# Side-chain variants of a minibinder against lipoprotein HlpB

## The target surface

The surface that the binder covered on HlpB, a lipoprotein from Pasteurellaceae, was almost entirely helical. It combined hydrophobic side chains, notably leucines and phenylalanines, with polar stretches rich in glutamine. All structures and binding outcomes described here were computed, and none was measured in an experiment.

Target sequence: MKKLATIGAVALLAFSVTACNKADPAADYKKFQEWYQVQEQTQATAQAEFQKQLAEVMGQKEKDPKALEAVLNNFAGKVQETLKSLDAVDVKSEEIKALKDKTKAVLGLSSEVLSEQVKVMAAPTAEAQQAIQAKAVQLNQAAQELQKLQADLKAKFAK

Starting binder sequence: GKSKIERQYEAFLELLERMRELRRQGYTAAEAFNIANEEYLRENGPEFNIFIMIQRVLYRFEP

The two are predicted to dock like this:
């Protein structure tokens, strides 16, 4: 059995370590939610910056494609910072690892769509535009799955 | 005529205005986004919109 101590099995690893680090889904959920709260504050600032930068570019009589690329790249950088911080969230229970992994997938797809959008703006083709649309469908599906998982875990652990 | 990116930006501004209305009614930002985006898709179809996609990413992190 490869499953963690949360299913009642004795862990494979040295017990002197596991006695202090036993998997606990409720504790893992709280740890993830603490990370999530930090991201909420950071993302509110990023949203305000994004909207301001975007309005400055899109309000000009002639839109500068390079200026728009810079706005998109700046937001992509924020997504990458969030991805890095998520990697540091150490959760061991199966359910919360699934939450972490799905969140990481959504952020990763978002980063890919942003990067491809910037590339298409520099060299537009019908094929590149179709690829962005296909990836956007994948992102939307993953985001819906993440939303359902978040709701299920909130009901289970955030009484 | 207007470019695709300009049409996407105009749709994004309309979505933001709708969200402000919903927020005033007491909906959370995530609820307001989901409602406004569903209304937009029903009226306009599932056309890709980079600015609305960015908002979906941002509002996934609100409680």
């Amino acid at each position: 059995m490869k499953k963690l101590a949360t299913i009642g099995a004795v862990a494979l690893l040295a017990f002197s370590v596991t006695a202090c680090n036993k998997a606990d889904p409720a504790a893992d959920y709280k740890k993830f939610q603490e990370w999530y709260q930090v991201q909420e504050q950071t993302q509110a600032t990023a949203q305000a910056e994004f909207q301001k930068q975007l309005a400055e570019v899109m309000g000009q009589k002639e839109k500068d494609p390079k200026a728009l690329e810079a706005v998109l790249n700046n937001f992509a950088g924020k997504v990458q910072e969030t991805l890095k911080s998520l990697d540091a969230v150490d959760v061991k229970s199966e359910e919360i690892k699934a939450l972490k992994d799905k969140t990481k997938a959504v952020l990763g797809l978002s980063s890919e769509v942003l990067s491809e959008q910037v590339k298409v703006m520099a060299a537009p083709t019908a094929e590149a535009q179709q690829a962005i649309q296909a990836k956007a469908v994948q992102l939307n599906q993953a985001a819906q799955e993440l939303q359902k998982l978040q709701a299920d875990l909130k009901a289970k652990f955030a009484k | 005529g207007k470019s695709k990116i300009e049409r996407q930006y105009e749709a994004f501004l309309e979505l933001l205005e709708r969200m402000r209305e919903l927020r005033r009614q007491g909906y959370t930002a995530a609820e307001a986004f989901n409602i406004a985006n569903e209304e937009y898709l029903r009226e306009n179809g599932p056309e890709f919109n980079i600015f609305i996609m960015i908002q979906r990413v941002l509002y996934r992190f609100e409680p």

The binder had 63 residues in three helices and initially met the target through helix 1, helix 3 and the loops on either side of helix 3. Each mutant was made from, and compared with, the current lead, meaning the best design up to that point. Residues of HlpB are marked as target residues, and all others belong to the binder.

## Helix 1 and the two ends of helix 3

The double mutant I5A with F51Q was predicted to bind far worse than the starting design. I5 in helix 1 and F51 in helix 3 had both rested against target L68, and F51 also met target L54. The mutant could not be placed on the target with confidence. Loss of hydrophobic cover over these leucines was a plausible cause, though neither mutation could be singled out.

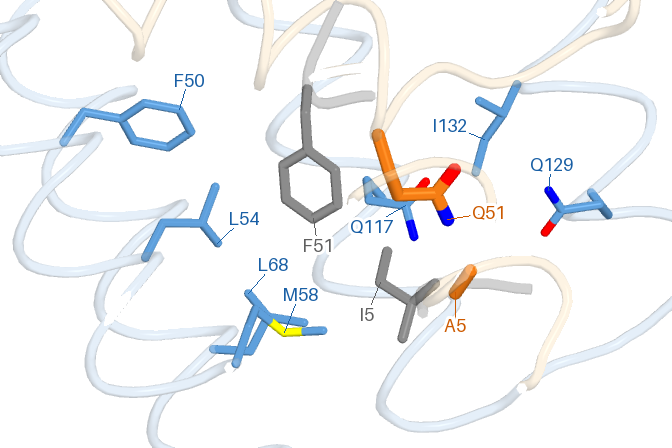
I5A and F51Q laid onto the earlier design's pose near target L54, M58 and L68, with old side chains in gray, new ones in orange and target residues in blue. Here and below, any dashes link polar atoms that lie close in one sampled model; the discussion ignores those that don't recur across predictions.

L16Y with E62W underperformed in silico. Y16 settled against target Q51, which leucine had only grazed. W62 lay against target Y36, Q39, E40, Q43 and T82, but lacked the backbone hydrogen bond from E62 to target Y36. Elsewhere, F12, M53 and L58 lost contact with target L54, L114 and Q43, respectively, suggesting that the larger rings were accommodated at the expense of existing packing.

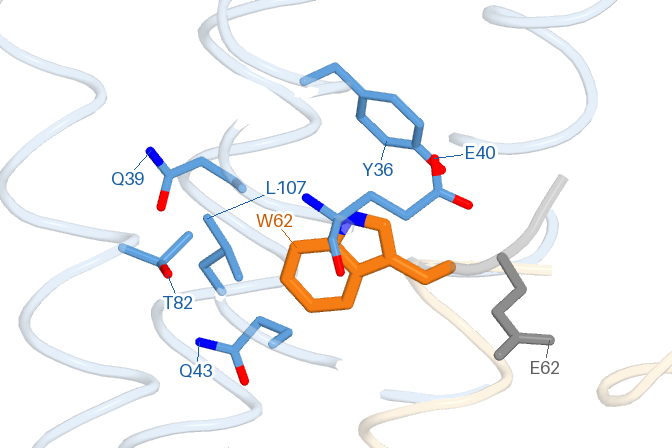
E62W among target Y36, Q39, E40, Q43 and T82, with the old binder laid onto the new pose.

Y9F with I50L made predicted affinity fall sharply. Y9 had covered target L54 and M58, while I50 had leaned on target Q117. Both mutations were conservative, removing a hydroxyl and shifting a branch point, yet no reliable bound arrangement emerged. The contacts did not explain so large an effect.

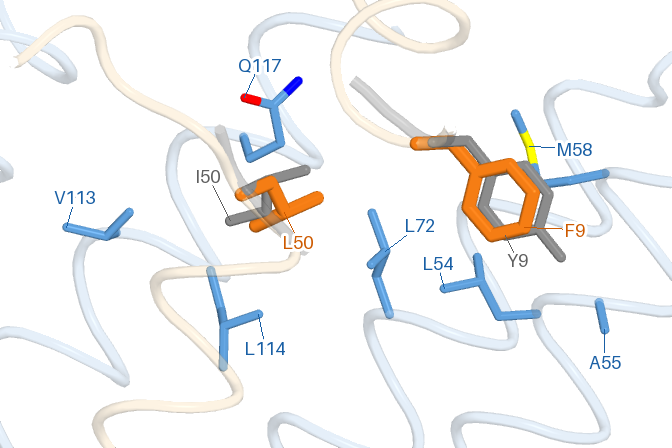
Y9F and I50L with target L54, M58, L114 and Q117.

Q8E left predicted affinity about the same and was not kept. Neither glutamine nor glutamate at this helix 1 position made a lasting contact with the target, consistent with its tolerance of a new charge. Shifts elsewhere, including V57 meeting target F75 and E62 moving away from the like-charged target E40, brought no net benefit.

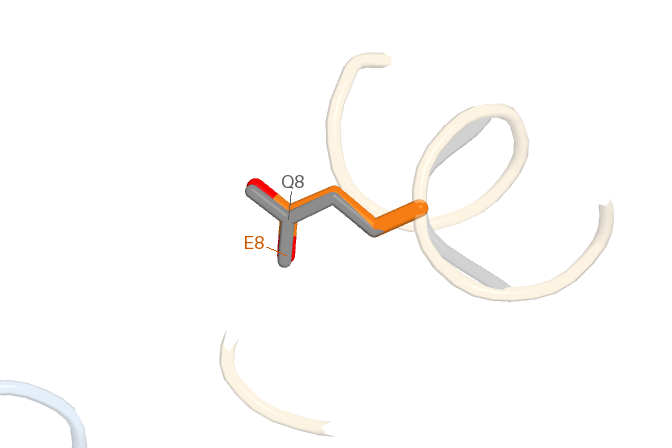
Q8E, with no target residue close enough to be drawn.

F12T with F61L came out behind in the prediction. Threonine gave up the contact between F12 and target L54. L61 still touched target Y36 and L107 but no longer target W35 or T103, and its backbone hydrogen bond moved from target Y36 to target Q150. Each mutation replaced an aromatic ring with a smaller group, so either could have contributed.

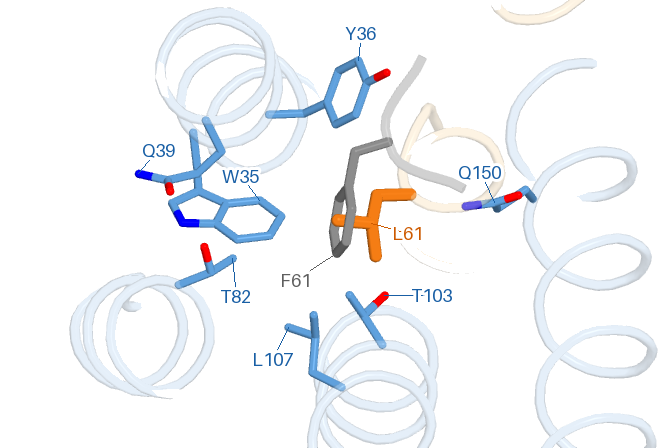
F61L beside target W35, Y36, T103, L107 and Q150.

## Helix 3, its flanking loops and neighboring positions

R60L was predicted to bind better and became the current lead. Arginine had lain along target Q147 and hydrogen-bonded to it. Leucine instead nestled against target V106 and A143, with its backbone bonded to target Y36, which suggested that this spot suited a compact nonpolar group. Further contacts may have helped: N34 and N37 gained hydrogen bonds to target Q147 and N140, respectively, and I50 reached target L72.

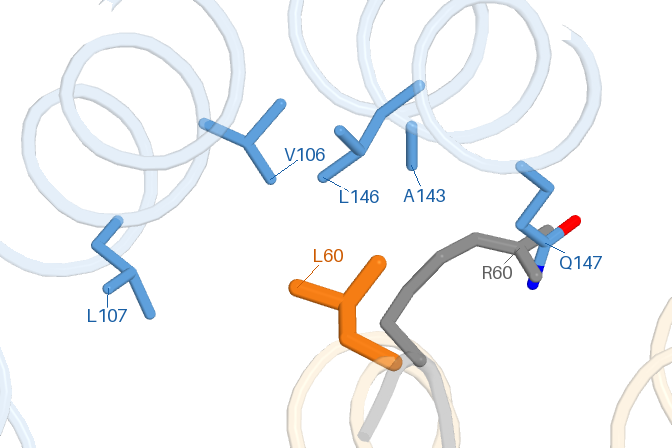
R60L near target V106, A143, L146 and Q147.

F51H with R56K was expected to be a much weaker binder than the new lead. The more polar histidine retained target L54 but lost target L68. Lysine stayed against target A143 without the hydrogen bonds that arginine had made to target N140 and Q147. Keeping a ring at one position and a positive charge at the other was evidently not enough.

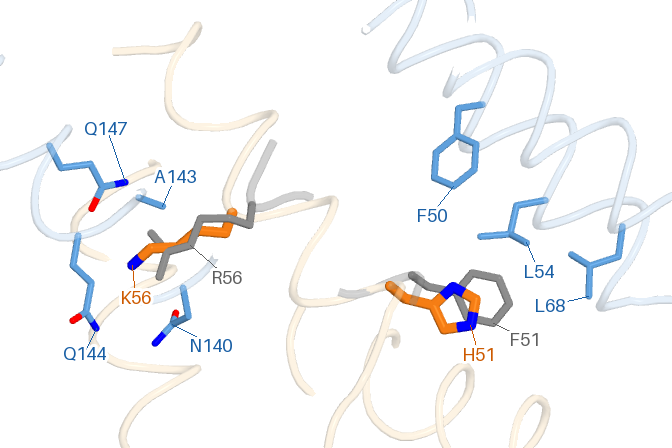
R56K and F51H with target L54, L68, N140, A143 and Q147.

F48A with M53A underperformed by a wide margin in silico. F48, in the loop before helix 3, had spread across target V113, I132, Q133 and A136. Alanine kept only the contact with target A136 and the backbone hydrogen bond to target Q133. M53 had engaged target V113, L114 and L139, whereas A53 scarcely reached the surface. Together the truncations probably left a hydrophobic patch underfilled.

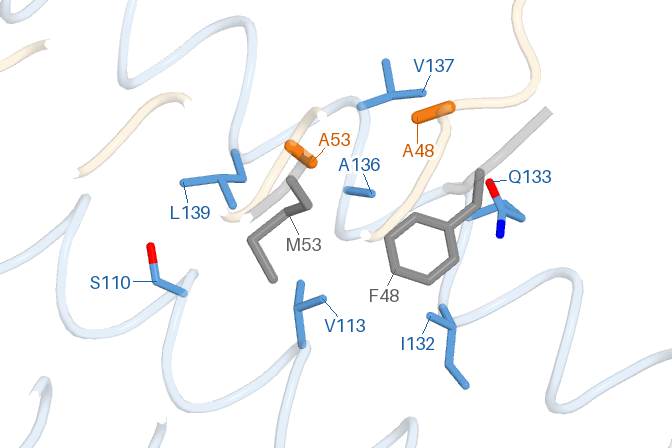
F48A and M53A facing target V113, I132, A136 and L139.

F12Y with E62Q came out ahead in the prediction, and both mutations joined R60L in the current lead. Y12 preserved the aromatic contact with target L54. Q62 formed a hydrogen bond to target Q47, where glutamate had only skimmed the surface. That bond may have helped, but Q55 lost its own bond to the same residue, and the contacts of N37 with target N140 and I50 with target L72 disappeared. The gain could not be assigned to either mutation.

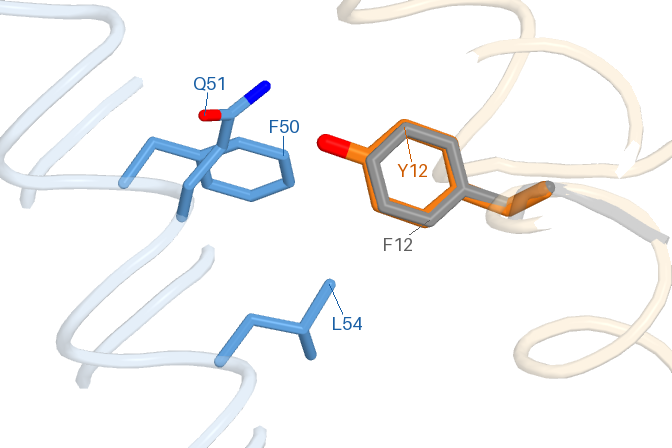
F12Y beside target F50, Q51 and L54.

With F51V and R56S, predicted affinity fell steeply. Valine only brushed target L54 and missed target L68, both of which phenylalanine had covered. Serine made no stable contact, whereas arginine had bonded to target N140 and rested on target A143. F48 also came away from target V113 and I132. Both replacements appeared too short to take over the original roles.

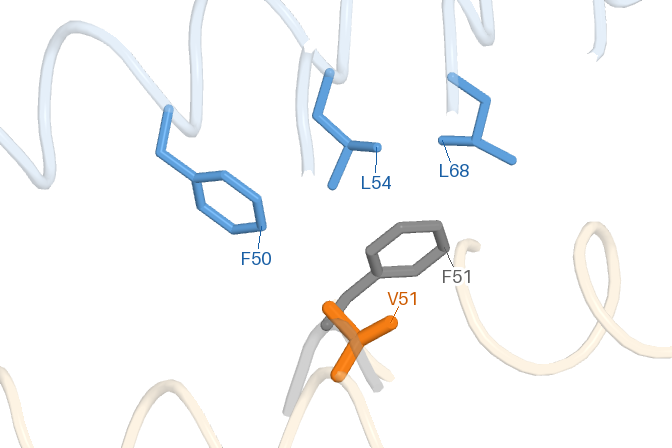
F51V near target F50, L54 and L68.

F48T with I50Y was predicted to bind much worse. Threonine made only glancing contact where F48 had covered target V113, I132 and A136, and the backbone bond to target Q133 was lost. Y50 kept target Q117 but not target L114. Both I5 and F51 also parted from target L68, suggesting that the disturbance extended beyond the mutated positions.

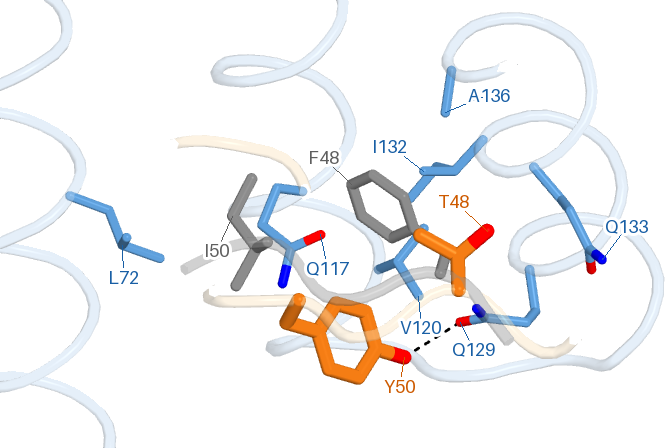
F48T and I50Y with target Q117, I132, Q133 and A136.

## The middle and C-terminal end of helix 3

Q55E with L58F outperformed the current lead in silico and replaced it. E55 hydrogen-bonded to target Q47 and Q51, which glutamine had touched only lightly. F58 kept the contacts of leucine with target A46, Q47 and F75 and added target Q43 and F50. Both changes made chemical sense, since a carboxylate readily accepts hydrogen bonds from glutamine amides and a phenyl ring complements aromatic neighbors, but this mutant did not separate their contributions.

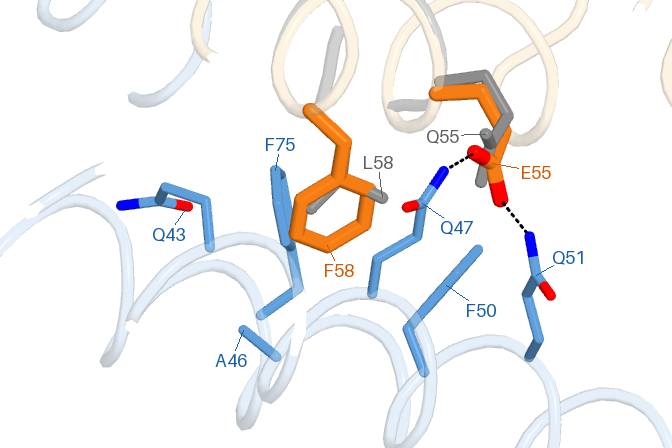
L58F and Q55E among target Q43, Q47, F50, Q51 and F75.

M53L came out about level in the prediction, and methionine was retained. Leucine kept the contacts with target V113 and L139 while exchanging target S110 for target A136. A nonpolar side chain of similar size therefore seemed sufficient here.

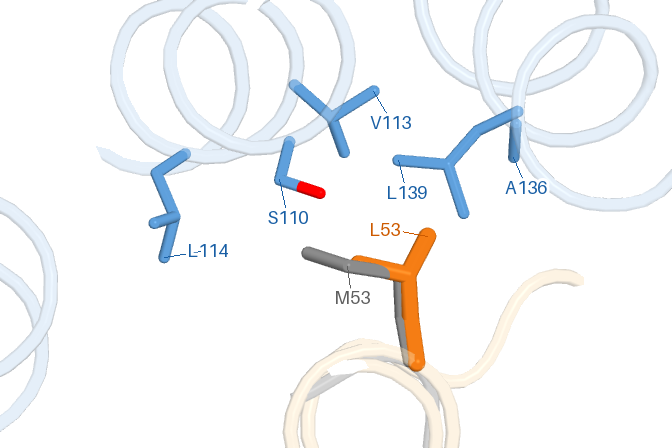
M53L near target S110, V113, A136 and L139.

Y59M with F61K was expected to be a far weaker binder. Position 59 made only marginal contact before and after. K61 stayed against target Q39 and Q43 and formed a hydrogen bond to target T82, but abandoned target W35, Y36 and L107. The bonds from E55 to target Q51 and from R56 to target N140 also broke. Lost hydrophobic packing at position 61 was a likely cause, although F61K was not tested alone.

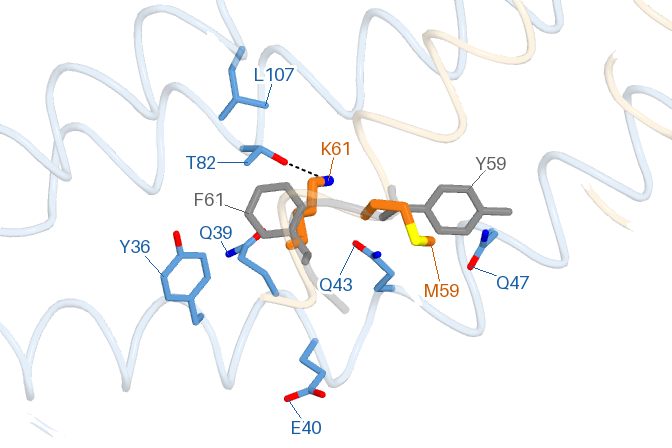
F61K and Y59M with target Y36, Q39, Q43, Q47, T82 and L107.

E55N lowered predicted affinity. The shorter, neutral asparagine held the hydrogen bond to target Q47 but not the one to target Q51. In helix 2, A30 lost its contact with target Q147, and a new bond from Y59 to target Q47 did not compensate. This single mutation indicated that glutamate itself mattered in the current lead.

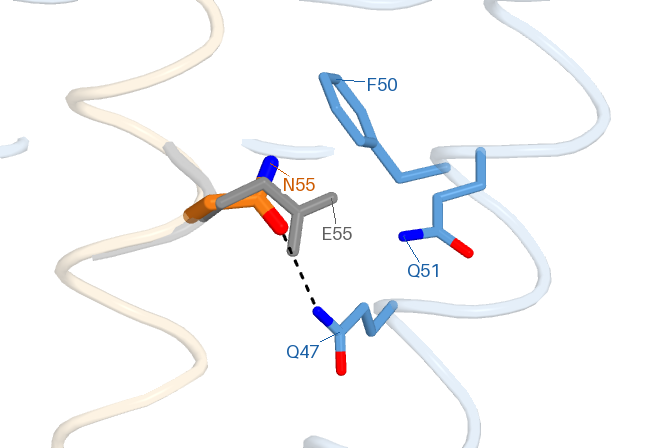
E55N beside target Q47, F50 and Q51.

F58Y was predicted to bind worse. Tyrosine remained against target Q43 and Q47 and picked up target A44, but left target A46, F50 and F75. Q62 also lost its bond to target Q47. The added hydroxyl was probably poorly accommodated among the nonpolar residues, displacing the ring from its aromatic partners.

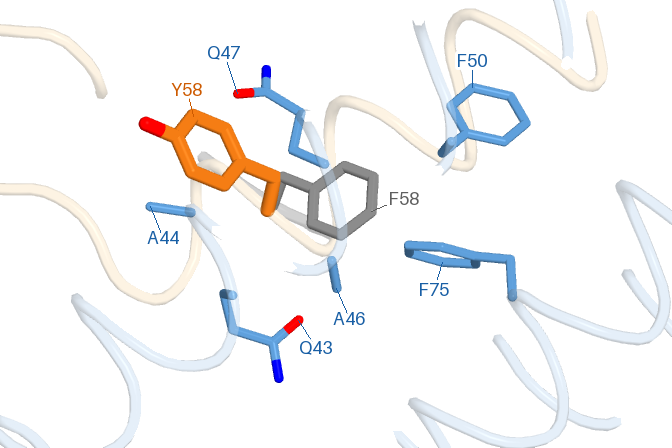
F58Y among target Q43, A44, A46, Q47, F50 and F75.

I5N with E55D fell behind the current lead in the prediction. N5 still touched target L68, although with a polar group in place of a hydrocarbon. Aspartate kept the negative charge and the bond to target Q47, but not the bond to target Q51, and A30 again left target Q147. Side-chain reach may thus have mattered at position 55, though I5N could also have contributed.

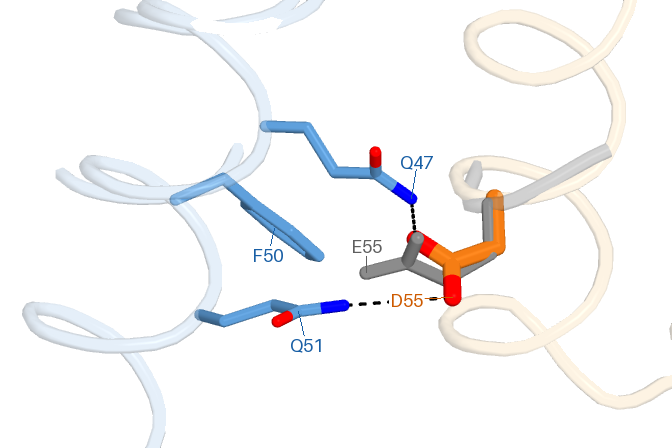
E55D near target Q47, F50 and Q51.

E55L underperformed in silico. The leucine side chain could not form hydrogen bonds and merely grazed target Q47 and Q51, both former partners of glutamate. As with E55N, Y59 gained a bond to target Q47 while A30 lost target Q147. This polar site appeared to favor a hydrogen-bond acceptor over hydrophobic bulk.

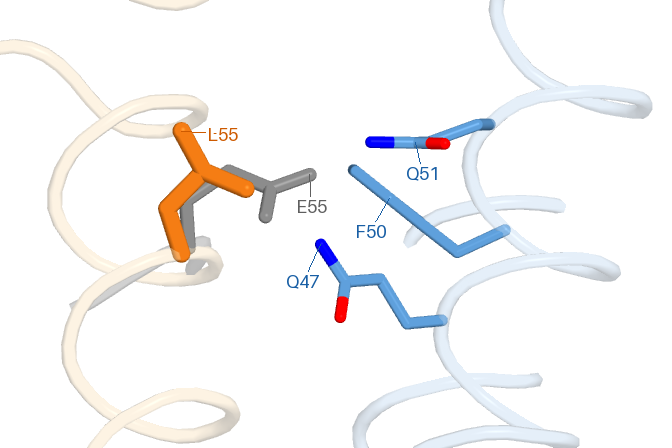
E55L with target Q47, F50 and Q51.

F58N was expected to be a weaker binder. Asparagine retained contact with target Q47 and F75 but not with target Q43, A46 or F50. A small polar amide presumably filled this partly nonpolar space less well than the phenyl ring had.

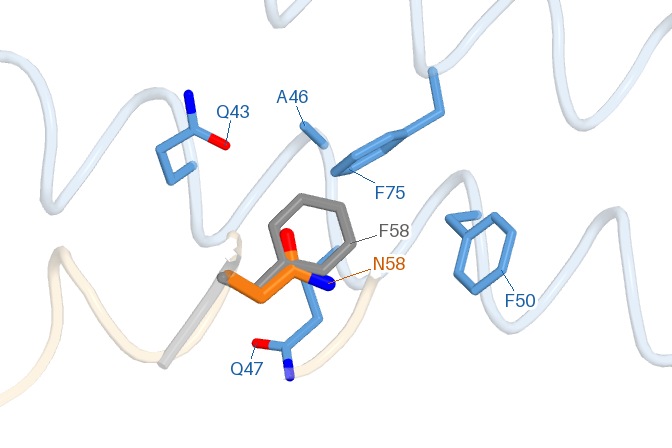
F58N facing target Q43, A46, Q47, F50 and F75.

## The interface as a whole

The best design overall carried F12Y, Q55E, L58F, R60L and E62Q. It was predicted to bind far better than the starting design, and its interface was modelled with confidence.

Final binder sequence: GKSKIERQYEAYLELLERMRELRRQGYTAAEAFNIANEEYLRENGPEFNIFIMIERVFYLFQP

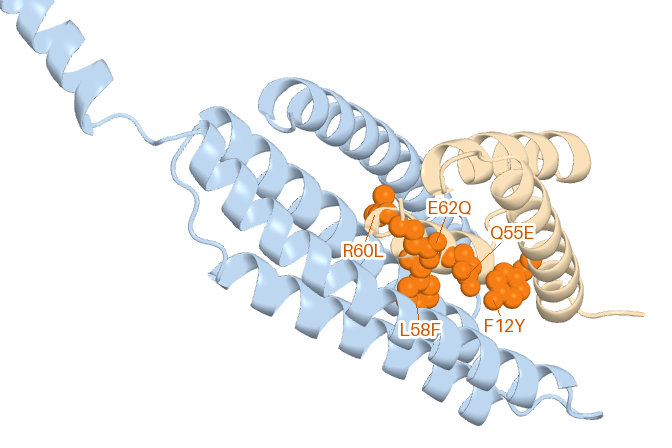
The whole final complex, with the target in pale blue, the binder in pale orange and the side chains that differ from the start as orange spheres.

The predictions favored a hydrophobic face centered on helix 3. The clearest evidence came from single mutations. Position 58 preferred phenylalanine, against target F50 and F75, to tyrosine or asparagine. Position 60 preferred leucine to arginine, and position 53 accepted methionine or leucine against target V113 and L139.

Paired mutations, which were less conclusive about individual residues, supported keeping F48 against target V113 and I132, F51 across target L54 and L68, and F61 against target W35, Y36 and L107. They also favored retaining I50 beside target L114 and Q117 and, in helix 1, I5 with tyrosines at positions 9 and 12 over target L54, M58 and L68.

At polar sites, the predictions favored side chains long enough to reach their hydrogen-bond partners: above all E55, bridging target Q47 and Q51, and more tentatively R56 at target N140 and Q62 at target Q47. They argued against shrinking the interface phenylalanines or making them polar, shortening the polar side chains at positions 55 and 56, and adding bulk that displaced existing contacts.